Engineer: The surface to cover is mostly a stretch of β-strands, with nearby loops and a bit of helix, on a mycobacterial nuclear transport factor 2 family protein.

The target sequence is: MFPTSCPTGGWAAAGLFLNAFTRRDFTALSTCFDPEVRFRALVPPGFVTIVGAADTARQFEQWFGGADVFDVVDASIGQLGDRLYLRWRVRMQAPGSPEAGRVVEQHAFATGGERIHALDLLCSGFHTECPTPERMETRS

The starting 75-residue minibinder is: QFDDDDDDFGRAFWKMGSGDYIDYLKEFMDMIIDDFAKALGDDDDDDDDDDEAEDLRRLKRILEEIRRRILRAYQ

Co-folded model of the target and the binder:
């Protein structure tokens, strides 16, 4: 028997989400969501609210699908009660952009079971590469 | 709605100033906290030391750290 669900409220779905996101496989990403998923995000242009797995995945595709550089440089999953806290940092660069790649930090709080049925995302916008201390990154 | 910001995540917004984004950040974080508290089914005043109160406190701590990272990026 496959484990029926992650006992911590969607660990499997969150892992599948990060795997699909990292590969920019937006079809696989869509399968991580409940069909009626509620997606809310605060991004620099403003607040976004979407309902539905396909539309939510399409939003991620619109944000990241066309980037010339897309590299998830770290990610983590933690638990907060019956929710999951996902965090990732992505180095990305727009097609044809003269700017060097920048790091986008995003934090997401997921609720659900085998599928994510609510996802709240906070985006930090663009940062210089590795703006946080990786122990003064110059030593590595 | 997602026209020319697809790849750069709202360059124009980022240049218009951080004050409005920071205010929206607080409002959104409050919504996240409120949804979390409602999901716990908790309206008791005396829950600071309970397991549920600790989870809520941990969420607030994480959100404050996220806020600090965002603010640092504006510097």
């Amino acid at each position: 028997m496959f484990p029926t669900s992650c006992p911590t409220g969607g660990w499997a779905a969150a892992g599948l989400f990060l795997n699909a996101f990292t590969r920019r496989d937006f079809t696989a990403l869509s399968t991580c969501f409940d069909p009626e998923v509620r997606f809310r995000a605060l991004v620099p242009p403003g607040f976004v609210t979407i309902v539905g797995a396909a539309d939510t995945a399409r939003q991620f595709e619109q944000w990241f699908g066309g980037a010339d550089v897309f590299d998830v440089v770290d990610a983590s999953i933690g638990q907060l009660g019956d929710r999951l806290y996902l965090r990732w940092r992505v180095r990305m660069q727009a097609p044809g952009s003269p700017e060097a790649g920048r790091v986008v930090e995003q934090h997401a709080f997921a609720t659900g079971g085998e599928r994510i049925h609510a996802l709240d995302l906070l985006c930090s916008g663009f940062h210089t590469e590795c703006p946080t201390p990786e122990r003064m990154e110059t030593r590595s | 709605q997602f026209d020319d910001d697809d790849d750069d995540f709202g360059r124009a917004f980022w240049k218009m100033g951080s004050g409005d984004y920071i205010d929206y950040l607080k409002e959104f974080m409050d919504m996240i906290i409120d949804d979390f508290a409602k999901a716990l089914g908790d309206d008791d005043d005396d829950d600071d030391d309970d397991d549920e109160a600790e989870d809520l406190r941990r969420l607030k701590r994480i959100l404050e750290e996220i806020r600090r990272r965002i603010l640092r990026a504006y510097q």

Analyst: An acidic loop leads into the binder's three helices. Every structure and outcome here is a model's prediction, with nothing measured. Each step is compared with the reference, the best design so far.

Engineer: Are F to M at position 9 and F to K at 28 likely to reinforce the interaction?

Analyst: No, they are predicted to undermine it severely. Binder F9, in the leading loop, touches target W63 and F64, while F28 in helix 2 nestles among target L42, F47 and L122. The variant has no reliable placement. Burying lysine's charge there is plausibly costly, but neither edit is isolated.

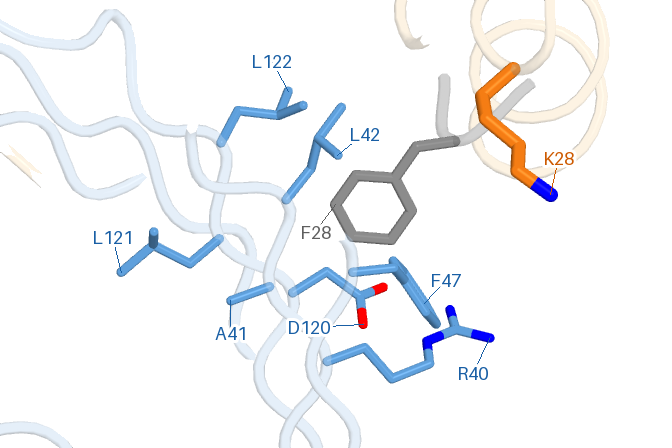
F to K at 28 on the earlier pose, near target L42, F47 and L122, with old side chain gray, new orange and target blue. Here and below, any dashes link polar atoms that lie close in one sampled model; the discussion ignores those that don't recur across predictions.

Engineer: Is binding preserved with D to M at 8 and D to S at 35?

Analyst: Essentially, the model says. Loop position 8 makes no lasting contact either way. In helix 2, D35 forms a salt bridge with target R40 but sits near the like-charged D120. Serine instead hydrogen-bonds to target R83, perhaps an even trade. The reference stays.

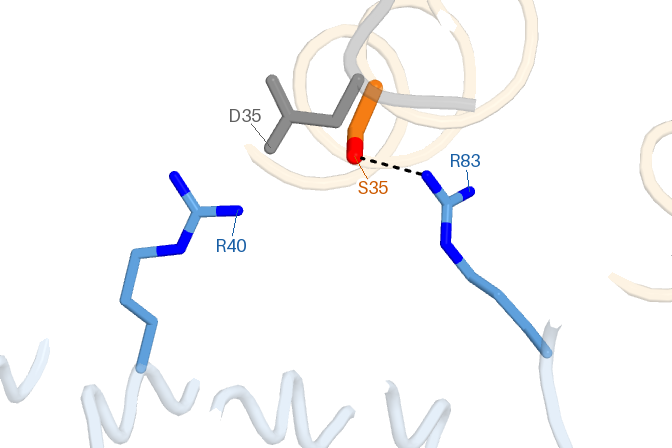
D to S at 35, with target R40 and R83.

Engineer: Are D to I at 8 and Y to F at 21 bad news?

Analyst: Neither good nor bad, as predicted. Isoleucine reaches target W63. Phenylalanine in helix 2 keeps tyrosine's contacts with target L42, V43 and P44 but loses its hydrogen bonds to the L42 and C123 backbone. Gain and loss may cancel, and neither edit is kept.

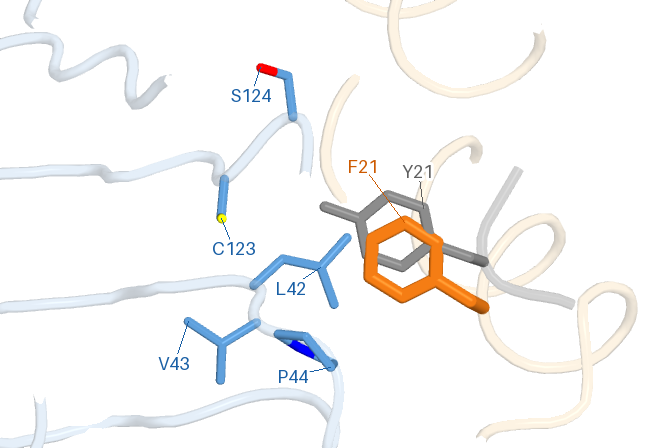
Y to F at 21, with target L42, V43, P44 and C123.

Engineer: Would I regret ordering F to Y at both 28 and 36?

Analyst: Not really; computed binding is unchanged. Y28 keeps most of the ring's contacts and adds hydrogen bonds to the backbone of target R40 and L121. Y36, further along helix 2, keeps target R83 but loses L80. The hydroxyls seem tolerated, and the reference stands.

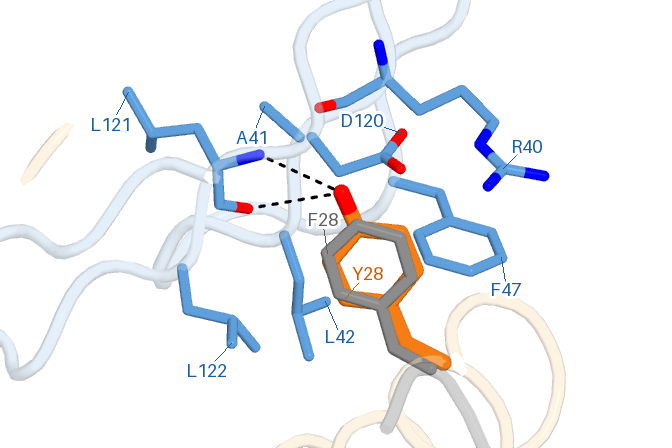
F to Y at 28, with target R40, L42, F47 and L121.

Engineer: Should I to V at 66 and R to Q at 69 go into affinity maturation?

Analyst: They're optional; predicted binding is unaffected, so they stay out. In helix 3, the smaller valine loses target Y85 and F109. Glutamine trades a salt bridge with target E105 for hydrogen bonds to E105 and S124, and removes a like charge near R89, which may compensate.

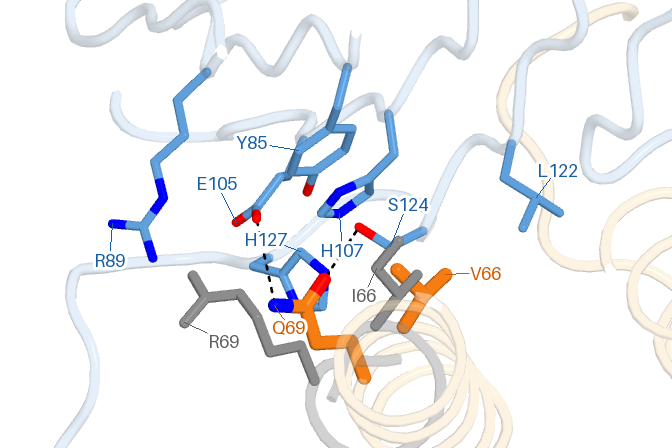
I to V at 66 and R to Q at 69, with target Y85, R89, E105 and S124.

Engineer: Are D to Y at 6 and D to L at 8 likely to strengthen the interaction?

Analyst: Yes, the model has it reinforced, and this becomes the reference. Neither loop aspartate has a lasting contact, nor does Y6, but L8 lies against target W63 and F64. Leucine may fit this aromatic patch better than methionine or isoleucine, though the edit at 6 could contribute.

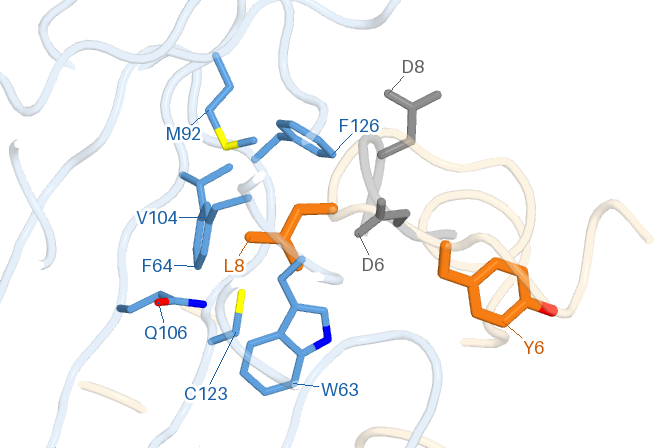
D to Y at 6 and D to L at 8, with target W63 and F64.

Engineer: Does binding survive D to R at 7 and M to F at 16?

Analyst: It is predicted to be essentially preserved, so the reference holds. Loop position 7 stays free. In helix 1, M16 rests on target P44 and P45, whereas the rigid phenylalanine only grazes P44. Binder L8 also loses target W63. The contacts don't explain why these losses cost so little.

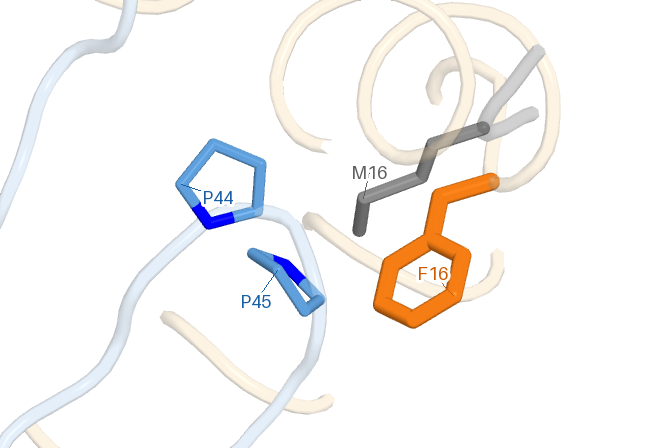
M to F at 16, with target P44 and P45.

Engineer: Are M to W at 16 and A to H at 73 bad news for binding?

Analyst: The prediction is neutral, and neither is adopted. Tryptophan gives up target P45 but stretches from P44 to C123, S124 and G125. In helix 3, histidine meets target G125 and F126, where alanine has only a glancing touch. More contact need not mean a better fit.

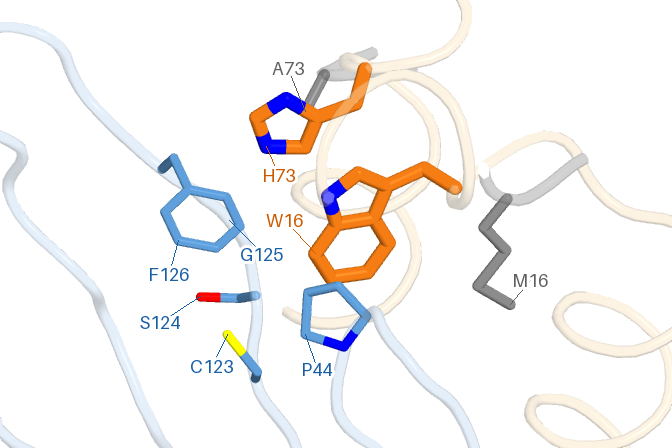
M to W at 16 and A to H at 73, with target P44 and C123 through F126.

Engineer: Would I regret F to Y at 13 and Y to K at 24?

Analyst: No, predicted binding improves, making this the reference. In helix 1, Y13 keeps target F126 but leaves P44 and G125. In helix 2, K24 keeps target L42, presumably through its hydrocarbon stem, and loses G46. Binder M16 gains target S124 and G125, and binder Y74 gains G125, though Y21 loses its hydrogen bond to target C123. That resettling may explain the gain, which neither edit can claim alone.

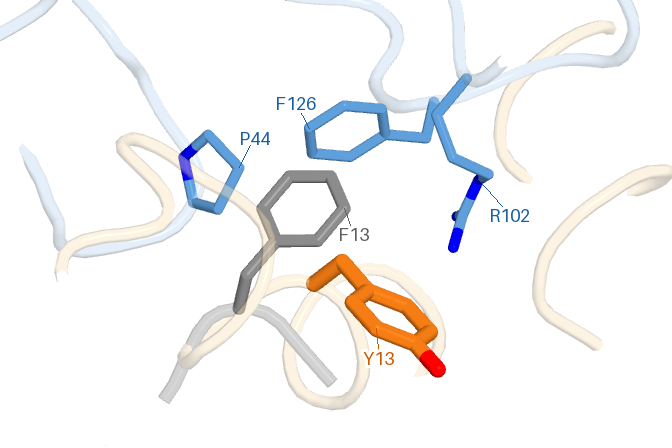
F to Y at 13, with target P44, R102 and F126.

Engineer: Do L to H at 25 and E to N at 65 belong in affinity maturation?

Analyst: No, they seem to undermine modelled binding. In helix 2, histidine keeps leucine's contact with target L42, adds L122 and hydrogen-bonds to the C123 backbone. Position 65 in helix 3 stays free. Burying a polar ring among leucines may cost more than the bond repays, and binder M16 loses target S124 and G125.

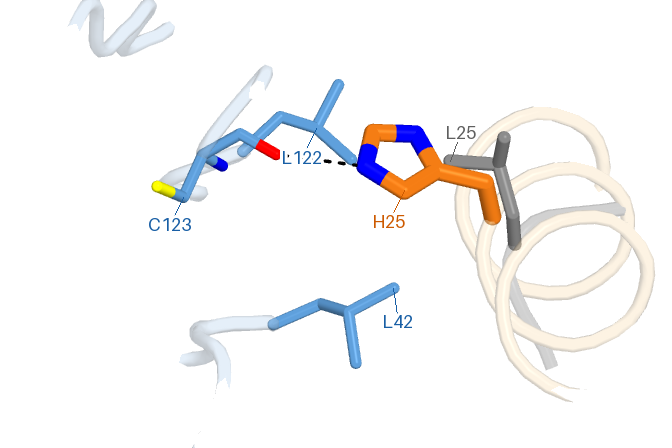
L to H at 25, with target L42, L122 and C123.

Engineer: Would F to P at 2 and M to L at 16 reinforce the interaction?

Analyst: No, they likely undermine it, by the prediction. Loop position 2 stays clear of the target. Branched leucine keeps target P44 but lacks methionine's reach to S124 and G125. The binder shifts and its Y74 loses target G125 and F126, which may explain the decline.

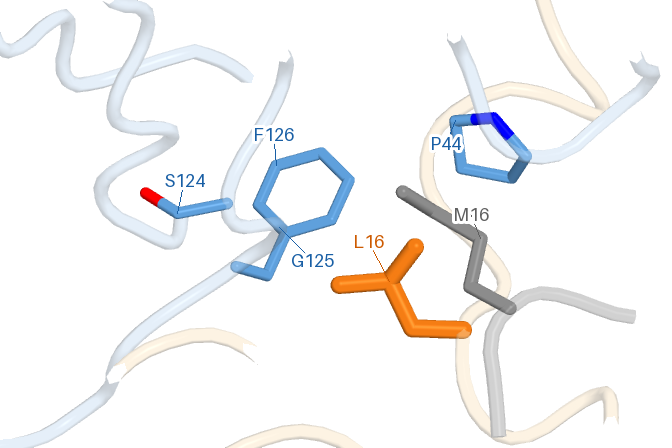
M to L at 16, with target P44, S124 and G125.

Engineer: Is binding preserved with D to G at 4 and A to S at 39?

Analyst: Yes, about level in the model, so the reference remains. Loop position 4 has no lasting contact in either form. In helix 2, alanine skims target R83, while serine hydrogen-bonds to D82 and R83. Such bonds may merely replace bonds to water.

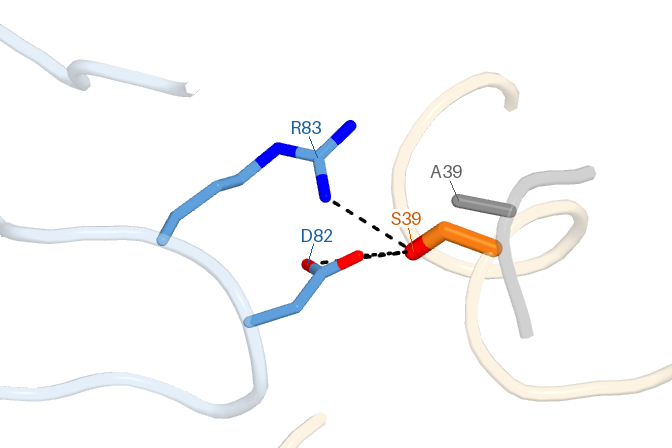
A to S at 39, with target D82 and R83.

Engineer: Are D to I at 7 and I to L at 70 bad news?

Analyst: Yes, predicted binding falls. Binder D7 touches target A94 in this reference; isoleucine loses that and only brushes F126. In helix 3, either residue at 70 meets target S124, but binder Y74 loses target G125 and F126. The changed branching may unseat the helix end.

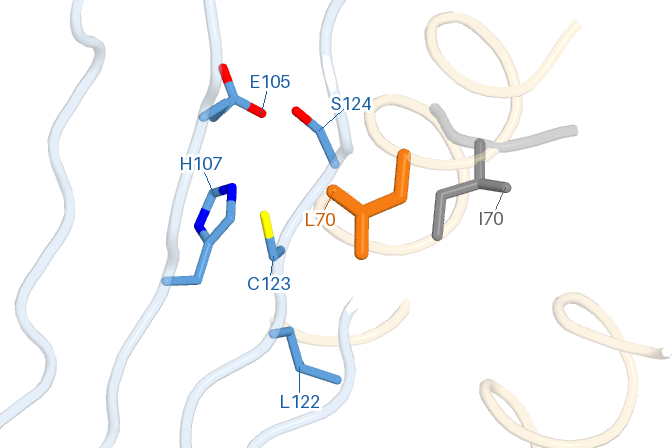
I to L at 70, with target H107, L122 and S124.

Engineer: Would I regret ordering G to M at 10 and I to Y at 70?

Analyst: Probably; computed binding gets worse. In helix 1, glycine scarcely meets target F126, while methionine contacts both it and A94. Y70 keeps target S124, but binder M16 loses it. The extra bulk may crowd this region, though the contacts leave the cause open.

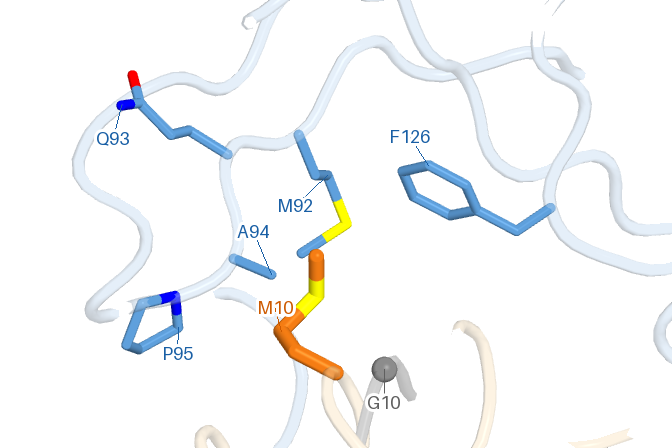
G to M at 10, with target A94 and F126.

Engineer: Should Y to L at 6 and F to M at 9 go into affinity maturation?

Analyst: No, they appear to weaken predicted binding. Y6 only grazes target A94, but F9 is surrounded by target V43, P44, P45, W63, F64, C123 and F126. Neither replacement holds a contact, and the binder shifts. Losing the ring that fills this pocket is the likelier cause.

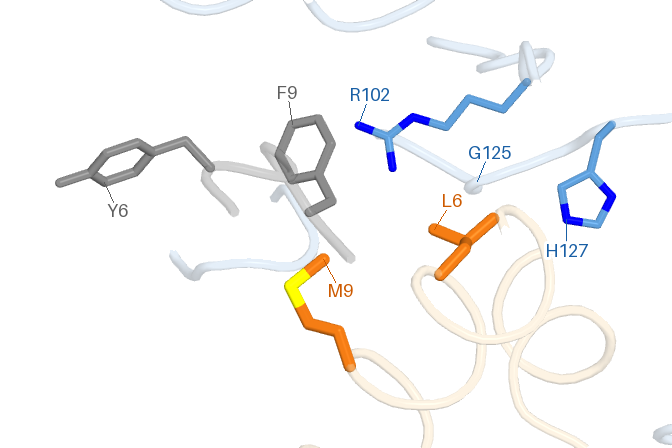
Y to L at 6 and F to M at 9, with target R102, G125 and H127.

Engineer: Are F to G at 9 and K to R at 24 likely to reinforce the interaction?

Analyst: No, the model has it undermined. Arginine keeps lysine's contact with target L42. Glycine makes a backbone hydrogen bond to target W63 but has no side chain for the pocket. The binder moves and its A12 and M16 leave target P44, again suggesting that F9 is an anchor.

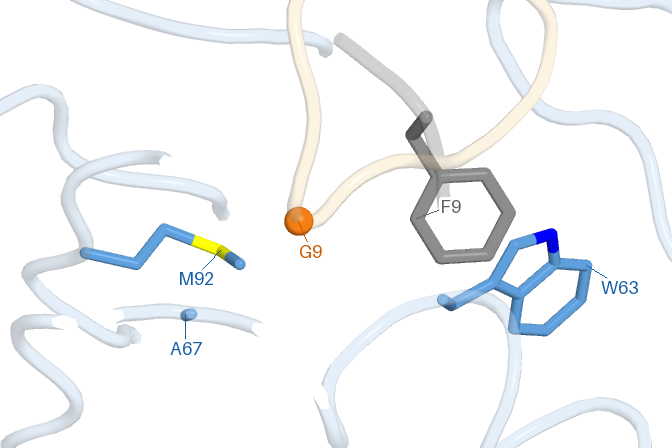
F to G at 9, with target W63, A67 and M92.

Engineer: Is binding preserved with D to L at 5 and M to H at 16?

Analyst: No, it's predicted to be reduced. Loop position 5 is marginal, brushing target A94 and S97 before, and Q62 and P95 after. Histidine loses methionine's hold on target P44, S124 and G125, and the pose shifts. It may be too polar and rigid for that spot.

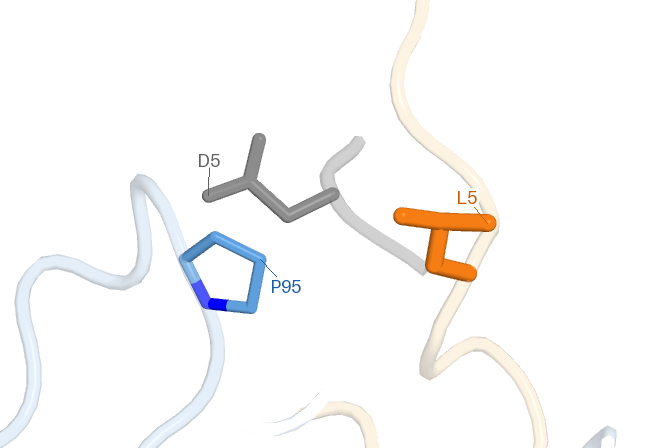
D to L at 5, with target P95.

Engineer: Which design comes out best, and what does this target want?

Analyst: The best carries D to Y at 6, D to L at 8, F to Y at 13 and Y to K at 24. It is predicted to bind far better than the start, with a confidently modelled interface.

Its sequence is: QFDDDYDLFGRAYWKMGSGDYIDKLKEFMDMIIDDFAKALGDDDDDDDDDDEAEDLRRLKRILEEIRRRILRAYQ

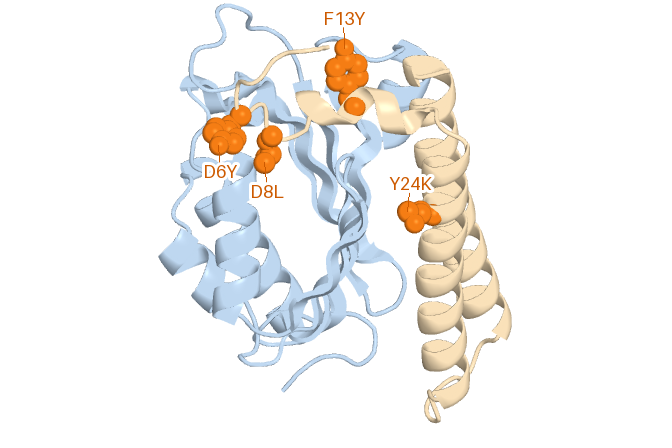
The final complex, with target pale blue, binder pale orange and side chains changed from the start as orange spheres.

Analyst: The predictions favor aromatic anchors at binder positions 9, beside target W63 and F64, and 28, against target L42, F47 and L122. They favor leucine at 8 and methionine at 16, spanning target P44 to G125, with Y6, Y13 and K24 retained from their paired edits. Binder L59, I62 and L63 give hydrophobic cover to target F109, while the salt bridges from binder 35 and 69 seem replaceable by hydrogen bonds.

With the caution that all edits come in pairs, the predictions argue against removing the ring at 9, lysine at 28, histidine at 25, leucine or histidine at 16, and leucine or tyrosine in place of I70.